The binder covered a surface of a PTS EIIB type-3 domain-containing protein formed mainly by loops and helices. Methionines and tyrosines made much of this surface hydrophobic, while a histidine, a glutamine, exposed backbone groups and several charged residues offered polar partners.

Target sequence: MKKLKITLACAGGMSSSMLCKKIITASEKKGYTGTECEAYSVHSLQSAAPGSDVILLGPQVGYMKDSIVKKYPDIPVEVIYMKDYGMMNGEKIFNDMAEKFGW

Starting design, a helical minibinder of 93 residues: SEEELWEAQRSPEGLEAVLKEMVKELKTTEDLQAVYDNIKDIVAELKVLKVASKEHGLPPRYIKYVDQYYEIFKKALKVVKAKLDKAIAEDNN

Folding the sequences together gives this model.
């Protein structure tokens, strides 16, 4: 199984930590082991972005997508749908990304 | 489509519409509590993000977006809180 690195970027990281845990759990249900998922402030991405399979943006910073794509042109950047973020639906988020990127 | 909703929420107006629809759909005390706690954290983070964005010298349009998102999430927080309080009262009866 491929080892996944999922980087969450949000306003401060506090609201995303539980979501990261739920995304990891969803990946394990699909047979992935060793999934990395951590949340960072959008201002702290430089050290975290290298090697990421995706950068997921919280909807509260979705307006930054174009600038982040420009800074990290080799890494897919996706905005998390507000309903999934608000409900902490890590399983739907993971499954949507897995479908989109062939994981 | 879900793709169109993802693109729409990249603006303050589009995000406000999606957020209002999400809050309208919340029914259970458990869902209301979870969303309340999450939005409360988002509001606190946007307050800090405004200060950090000014210190990093971000363009004024990004500062304006942080302000708009802050107000949008504050409004949503009040609505979710009112619904949560009502749901808790009904559970205790």

Nothing was tested at the bench; all structures and effects on binding were a model's predictions. Each round edited the best design so far, called the reference, and was compared with it.

## Round 1: Leu58

Leu58, in the loop between binder helices 3 and 4, lay against target His43. Editing Leu58 to Asp made the design far more likely to bind, by the model, and it became the reference. Aspartate kept the contact and added a hydrogen bond, probably suiting the polar histidine ring better than leucine. Binder Tyr62 also gained a hydrogen bond to target Ser67.

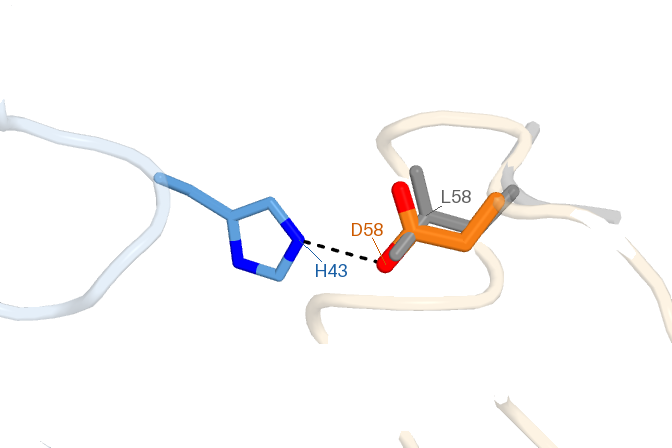
Leu58 to Asp beside target His43, with the old side chain gray, the new one orange and the target blue. The close-ups each come from a single predicted structure, whose polar contacts are dashed; the description keeps to bonds found in a majority of the models.

## Round 2: Phe73

Phe73 to Thr replaced a helix 4 ring that rested on target Gln60 and Met82. The edit was predicted to destabilize the complex and was dropped. Threonine made no steady target contact, and was presumably too short to fill the ring's place.

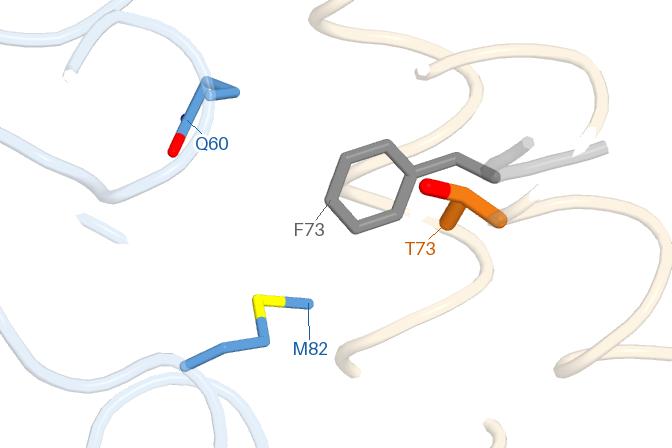
Phe73 to Thr, with target Gln60 and Met82.

## Round 3: Asp58 and Tyr62

Asp58 to Met was paired with Tyr62 to Glu. The aspartate had hydrogen-bonded to target His43, while the helix 4 tyrosine touched target Tyr63 and Met64 and bonded to Ser67. By the model, the variant was less likely to bind, so the reference stood. Both new side chains only grazed those partners, and either loss could have been responsible.

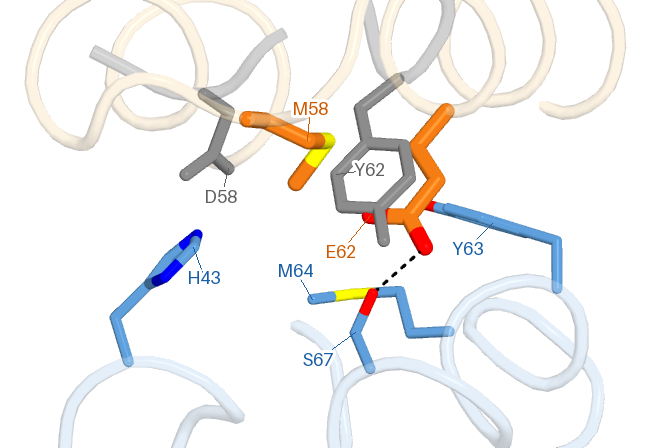
Asp58 to Met and Tyr62 to Glu, with target His43, Tyr63, Met64 and Ser67.

## Round 4: Met22 and Ala34

Met22 to Phe changed a helix 2 residue touching target Met82 and Lys83, and Ala34 to Ile changed a helix 3 residue with no steady partner. Together they were predicted to stabilize the complex, and both were kept. Phenylalanine retained the old contacts and reached target Gly86 and Met87, while isoleucine also met Met87. Fuller hydrophobic cover of this patch probably helped, though neither edit was tried alone.

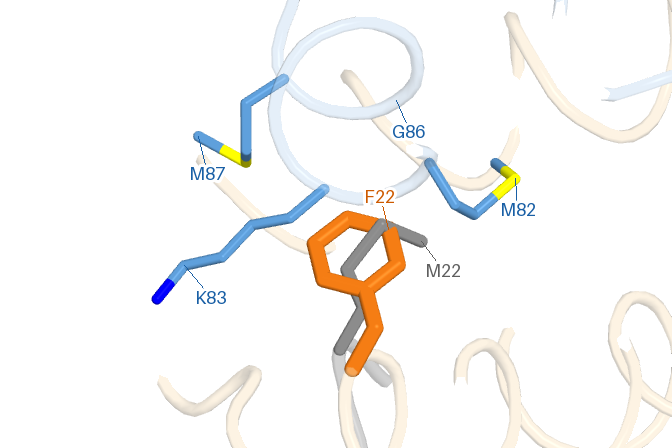
Met22 to Phe, with target Met82, Lys83, Gly86 and Met87.

## Round 5: Trp6

In helix 1, Trp6 to Lys replaced a large ring that had contacted target Tyr81 and, in the starting design, Met97. The model found the variant more likely to bind, making it the reference. Lysine still lay against target Tyr81, which binder Glu2 now touched too. These contacts did not clearly explain the gain.

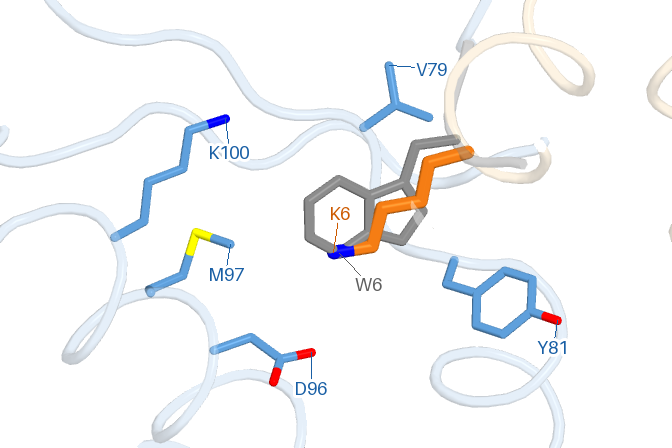
Trp6 to Lys, with target Val79, Tyr81, Asp96, Met97 and Lys100.

## Round 6: Gln9

Gln9 to Met altered a helix 1 residue that touched target Tyr81 and hydrogen-bonded to the backbone of Ile80 and Met82. Predicted stability was about the same, and the edit was not kept. Methionine settled against target Pro59, Tyr81 and Met82, so nonpolar contact may have offset the lost hydrogen bonds.

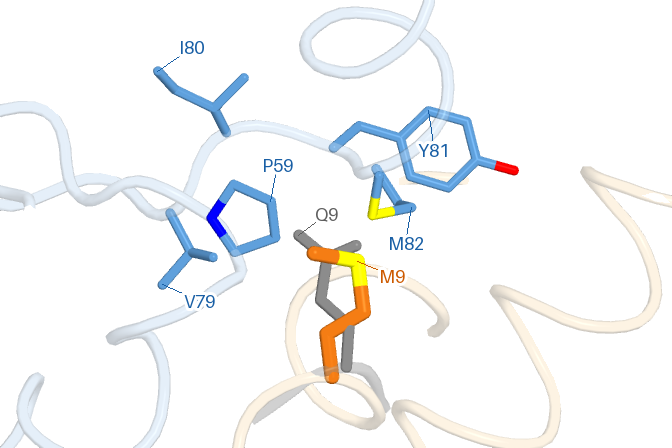
Gln9 to Met, with target Pro59, Ile80, Tyr81 and Met82.

## Round 7: Glu2

Glu2 to Lys reversed a charge in helix 1. The glutamate had touched target Tyr81 and formed a salt bridge with Lys92, close to the target's acidic Asp84 and Asp96. Binding was about as likely as before, by the model, and glutamate stayed. Lysine bridged to both aspartates but sat near Lys92, apparently exchanging one mix of attraction and repulsion for another.

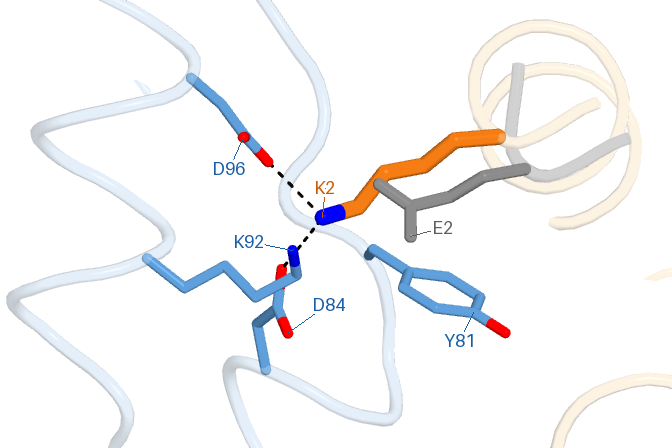
Glu2 to Lys, with target Tyr81, Asp84, Lys92 and Asp96.

## Round 8: Glu45

In helix 3, Glu45 contacted target Ala11 and Gly12 and hydrogen-bonded to Gln60. Glu45 to His left predicted stability essentially unchanged and was not adopted. Histidine touched target Cys10, Ala11 and Gln60, bonding to Gln60 and the Ala11 backbone. It seemed to fill much the same polar role.

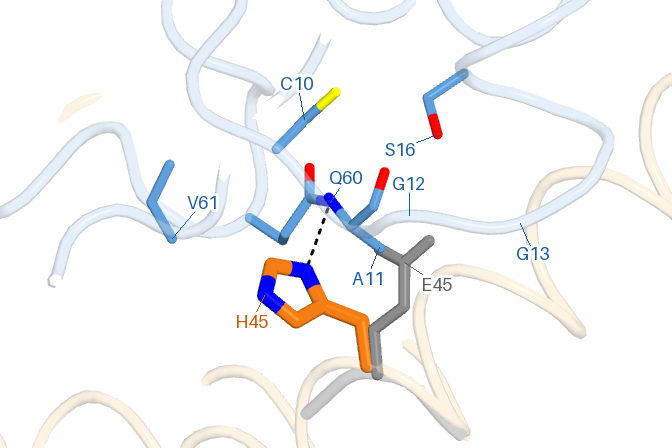
Glu45 to His, with target residues including Cys10, Ala11, Gly12 and Gln60.

## Round 9: Asp58 and Phe73

Asp58 to Gly changed the loop partner of target His43, and Phe73 to Arg changed the ring against target Gln60 and Met82. The pair was predicted to destabilize the complex greatly and was discarded. Glycine had no steady contact, and arginine only brushed target Pro59, Gln60 and Met82. Losing a hydrogen bond and aromatic packing together was the likely cause, in unknown shares.

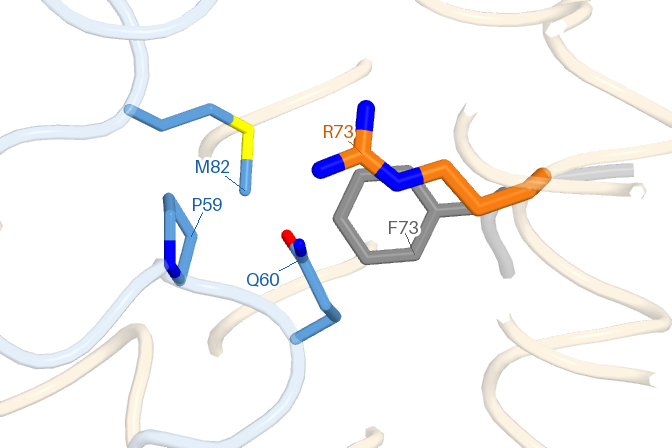
Phe73 to Arg, with target Pro59, Gln60 and Met82.

## Round 10: Arg10

Arg10 to Gln edited a helix 1 residue that lay along target Gly62 and Lys65 and formed a salt bridge with Asp66. The model rated binding about equally likely, and the reference was retained. Glutamine touched target Val79 instead. Relief of repulsion from Lys65 may have balanced the lost salt bridge.

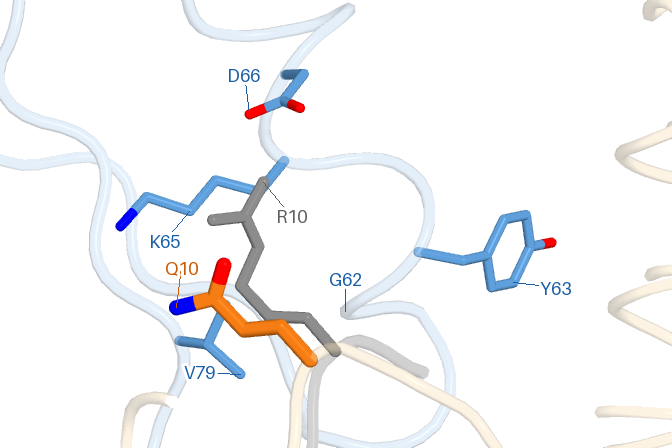
Arg10 to Gln, with target Gly62, Lys65, Asp66 and Val79.

## Round 11: Glu2 and Asp41

Glu2 to Ile, beside target Tyr81 and its charged neighbors, came with Asp41 to Asn in helix 3, where aspartate hydrogen-bonded to target Ser15. Little change in stability was predicted, and neither was kept. Isoleucine preserved the Tyr81 contact, whereas asparagine scarcely reached Ser15. A new salt bridge from binder Lys6 to target Glu78 may have compensated.

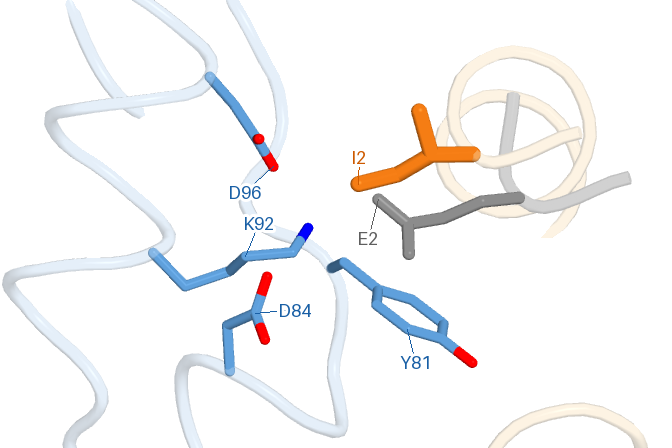
Glu2 to Ile, with target Tyr81, Asp84, Lys92 and Asp96.

## Round 12: Leu5, Leu49 and Tyr69

The edits were Leu5 to Asn, Leu49 to Tyr and Tyr69 to Asn, in helices 1, 3 and 4. On the target, the first had touched Tyr81, the second Ala11, and the third Gln60 and Tyr63. By the model, the variant was about as likely to bind as the reference, which stood. Asn5 hydrogen-bonded to target Tyr81, Tyr49 added contact with target His43, and Asn69 bonded to the target's Gln60 backbone. These gains may have merely replaced lost hydrophobic contact.

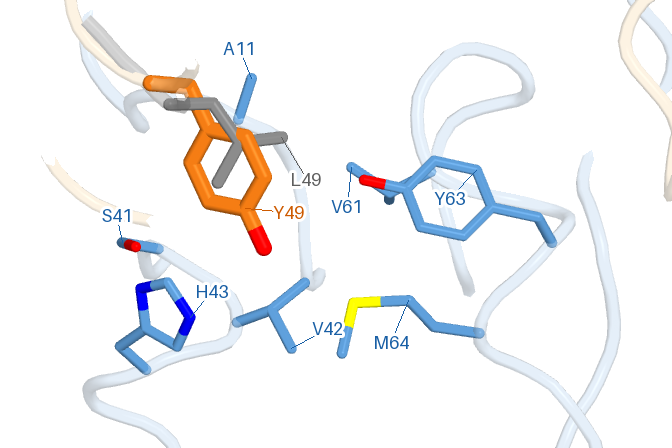
Leu49 to Tyr, with target residues including Ala11, His43 and Val61.

## Round 13: Val35 and Leu46

Val35 to Ala and Leu46 to Glu both fell in helix 3, where valine skirted target Gly86 and Met87 and leucine rested on target Gln60. The complex was predicted to be about equally stable, and the edits were set aside. Alanine remained peripheral and glutamate hardly met Gln60, suggesting that neither original side chain was critical.

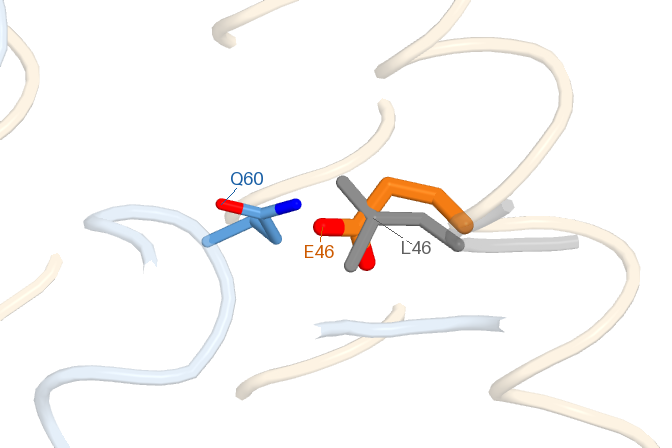
Leu46 to Glu, with target Gln60.

## Round 14: Tyr69

Tyr69 to Asp replaced the helix 4 ring lying against target Gln60 and Tyr63. The modelled likelihood of binding held steady, leaving the reference in place. Aspartate made only glancing contact with both, so the ring's packing appeared dispensable.

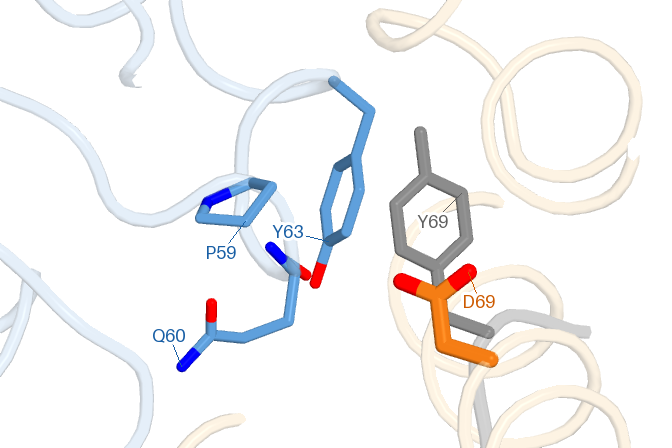
Tyr69 to Asp, with target Pro59, Gln60 and Tyr63.

## Round 15: Ile42, His56 and Tyr69

Ile42 to Thr and His56 to Asn, both in helix 3, were combined with Tyr69 to Asn. Isoleucine had touched target Gln60 and Tyr85, histidine target His43, and tyrosine target Gln60 and Tyr63. The combination was predicted to stabilize the complex and became the reference.

Thr42 stayed against target Gln60 and hydrogen-bonded to Tyr85, Asn56 still touched target His43, and Asn69 bonded to the target's Gln60 backbone. The added hydrogen bonds plausibly helped, but no edit was isolated, and Asn69 had brought no net gain with different partners in round 12.

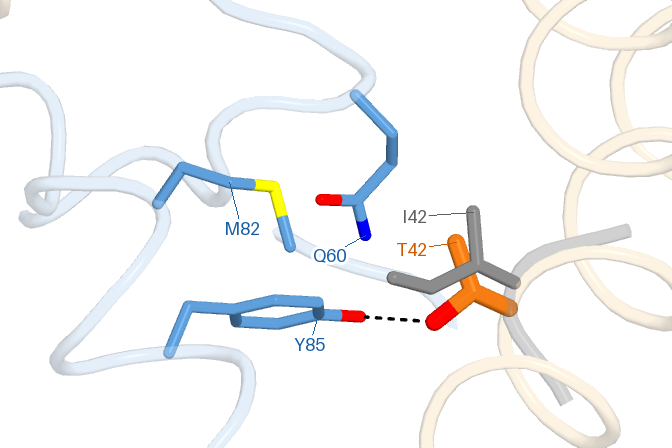
Ile42 to Thr, with target Gln60, Met82 and Tyr85.

## Round 16: Glu3 and Ile34

Glu3 to Lys changed a helix 1 residue in faint contact with target Lys100, and Ile34 to Val shortened a side chain on target Met87. Binding was neither more nor less likely, by the model, and neither edit was carried forward. Lysine had no steady partner, while valine still reached Met87, which suggested that a smaller hydrophobic group sufficed.

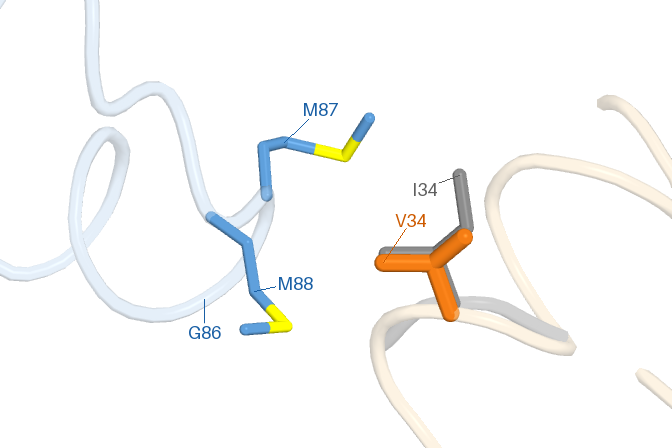
Ile34 to Val, with target Gly86, Met87 and Met88.

## Round 17: Glu2, Leu26 and Asn69

This round joined Glu2 to Arg, Leu26 to Phe and Asn69 to Ala. Glutamate had bridged to target Lys92, the loop leucine had grazed target Met87, and asparagine had bonded to the target's Gln60 backbone. The model made this variant far less likely to bind, and it was rejected.

Arginine paired with target Asp84 and Asp96 while sitting near Lys92, phenylalanine lay against target Met87, and alanine lost the backbone bond. The contacts did not explain so large a drop, since lysine at binder position 2 and a weakly contacting aspartate at 69 had each been tolerated. Crowding by Phe26 was one untested possibility.

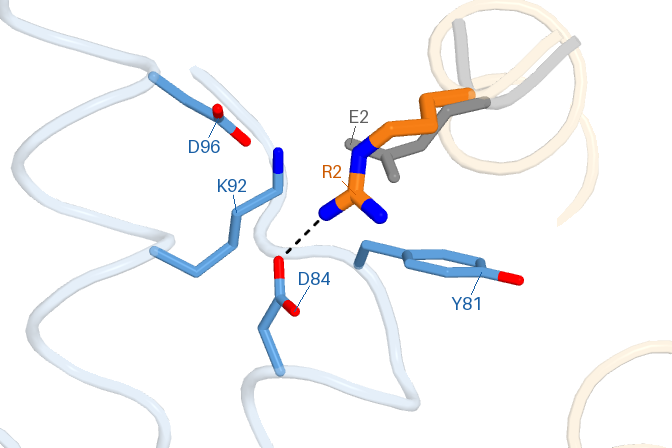
Glu2 to Arg, with target Tyr81, Asp84, Lys92 and Asp96.

## Round 18: Leu5

Leu5 to Arg placed a charge where helix 1 met target Tyr81. No appreciable shift in stability was predicted, and leucine was retained. Arginine kept the contact, probably because its long side chain could also lie along the ring.

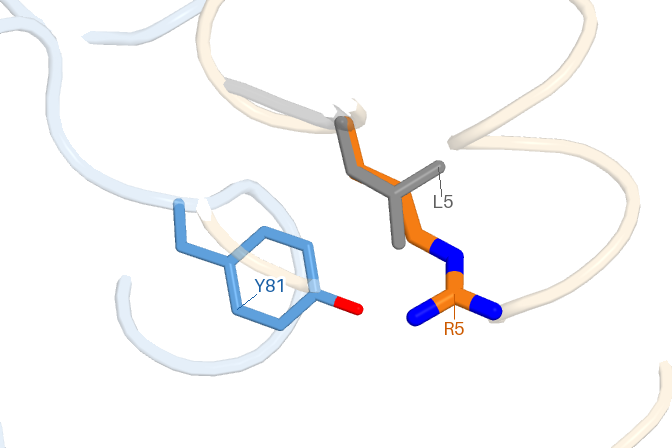
Leu5 to Arg, with target Tyr81.

## The resulting design and the target's preferences

The best design was the reference from round 15, carrying Trp6 to Lys, Met22 to Phe, Ala34 to Ile, Ile42 to Thr, His56 to Asn, Leu58 to Asp and Tyr69 to Asn. By the model, it was far more likely to bind than the start, and its interface was predicted with confidence.

Final sequence: SEEELKEAQRSPEGLEAVLKEFVKELKTTEDLQIVYDNIKDTVAELKVLKVASKENGDPPRYIKYVDQNYEIFKKALKVVKAKLDKAIAEDNN

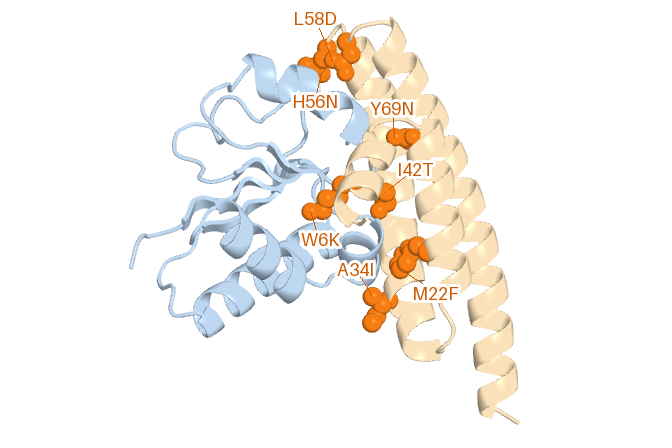
The final complex, with the target pale blue, the binder pale orange and side chains that differ from the start as orange spheres.

The predictions favored a binder that covered the target's methionines and gave its polar groups hydrogen-bond partners. Single edits supported two choices most clearly: aspartate at binder position 58, bonding to target His43, and phenylalanine at 73, against target Gln60 and Met82. Lysine was also preferred to tryptophan at 6, for unclear reasons. Combined edits favored phenylalanine at 22 with a branched hydrophobic residue at 34, covering the target from Met82 to Met87, and small polar residues at 42, 56 and 69, facing target Tyr85, His43 and Gln60. They were also consistent with keeping tyrosine at 62.

Binder positions 2, 5, 9, 10 and 45 each accepted a different chemistry without predicted gain, so a new salt bridge or contact was not enough by itself. The predictions argued against small or charged replacements at 73, against combinations that removed the hydrogen bonds at 58 and 62, and against combining Arg2, Phe26 and Ala69 in the binder.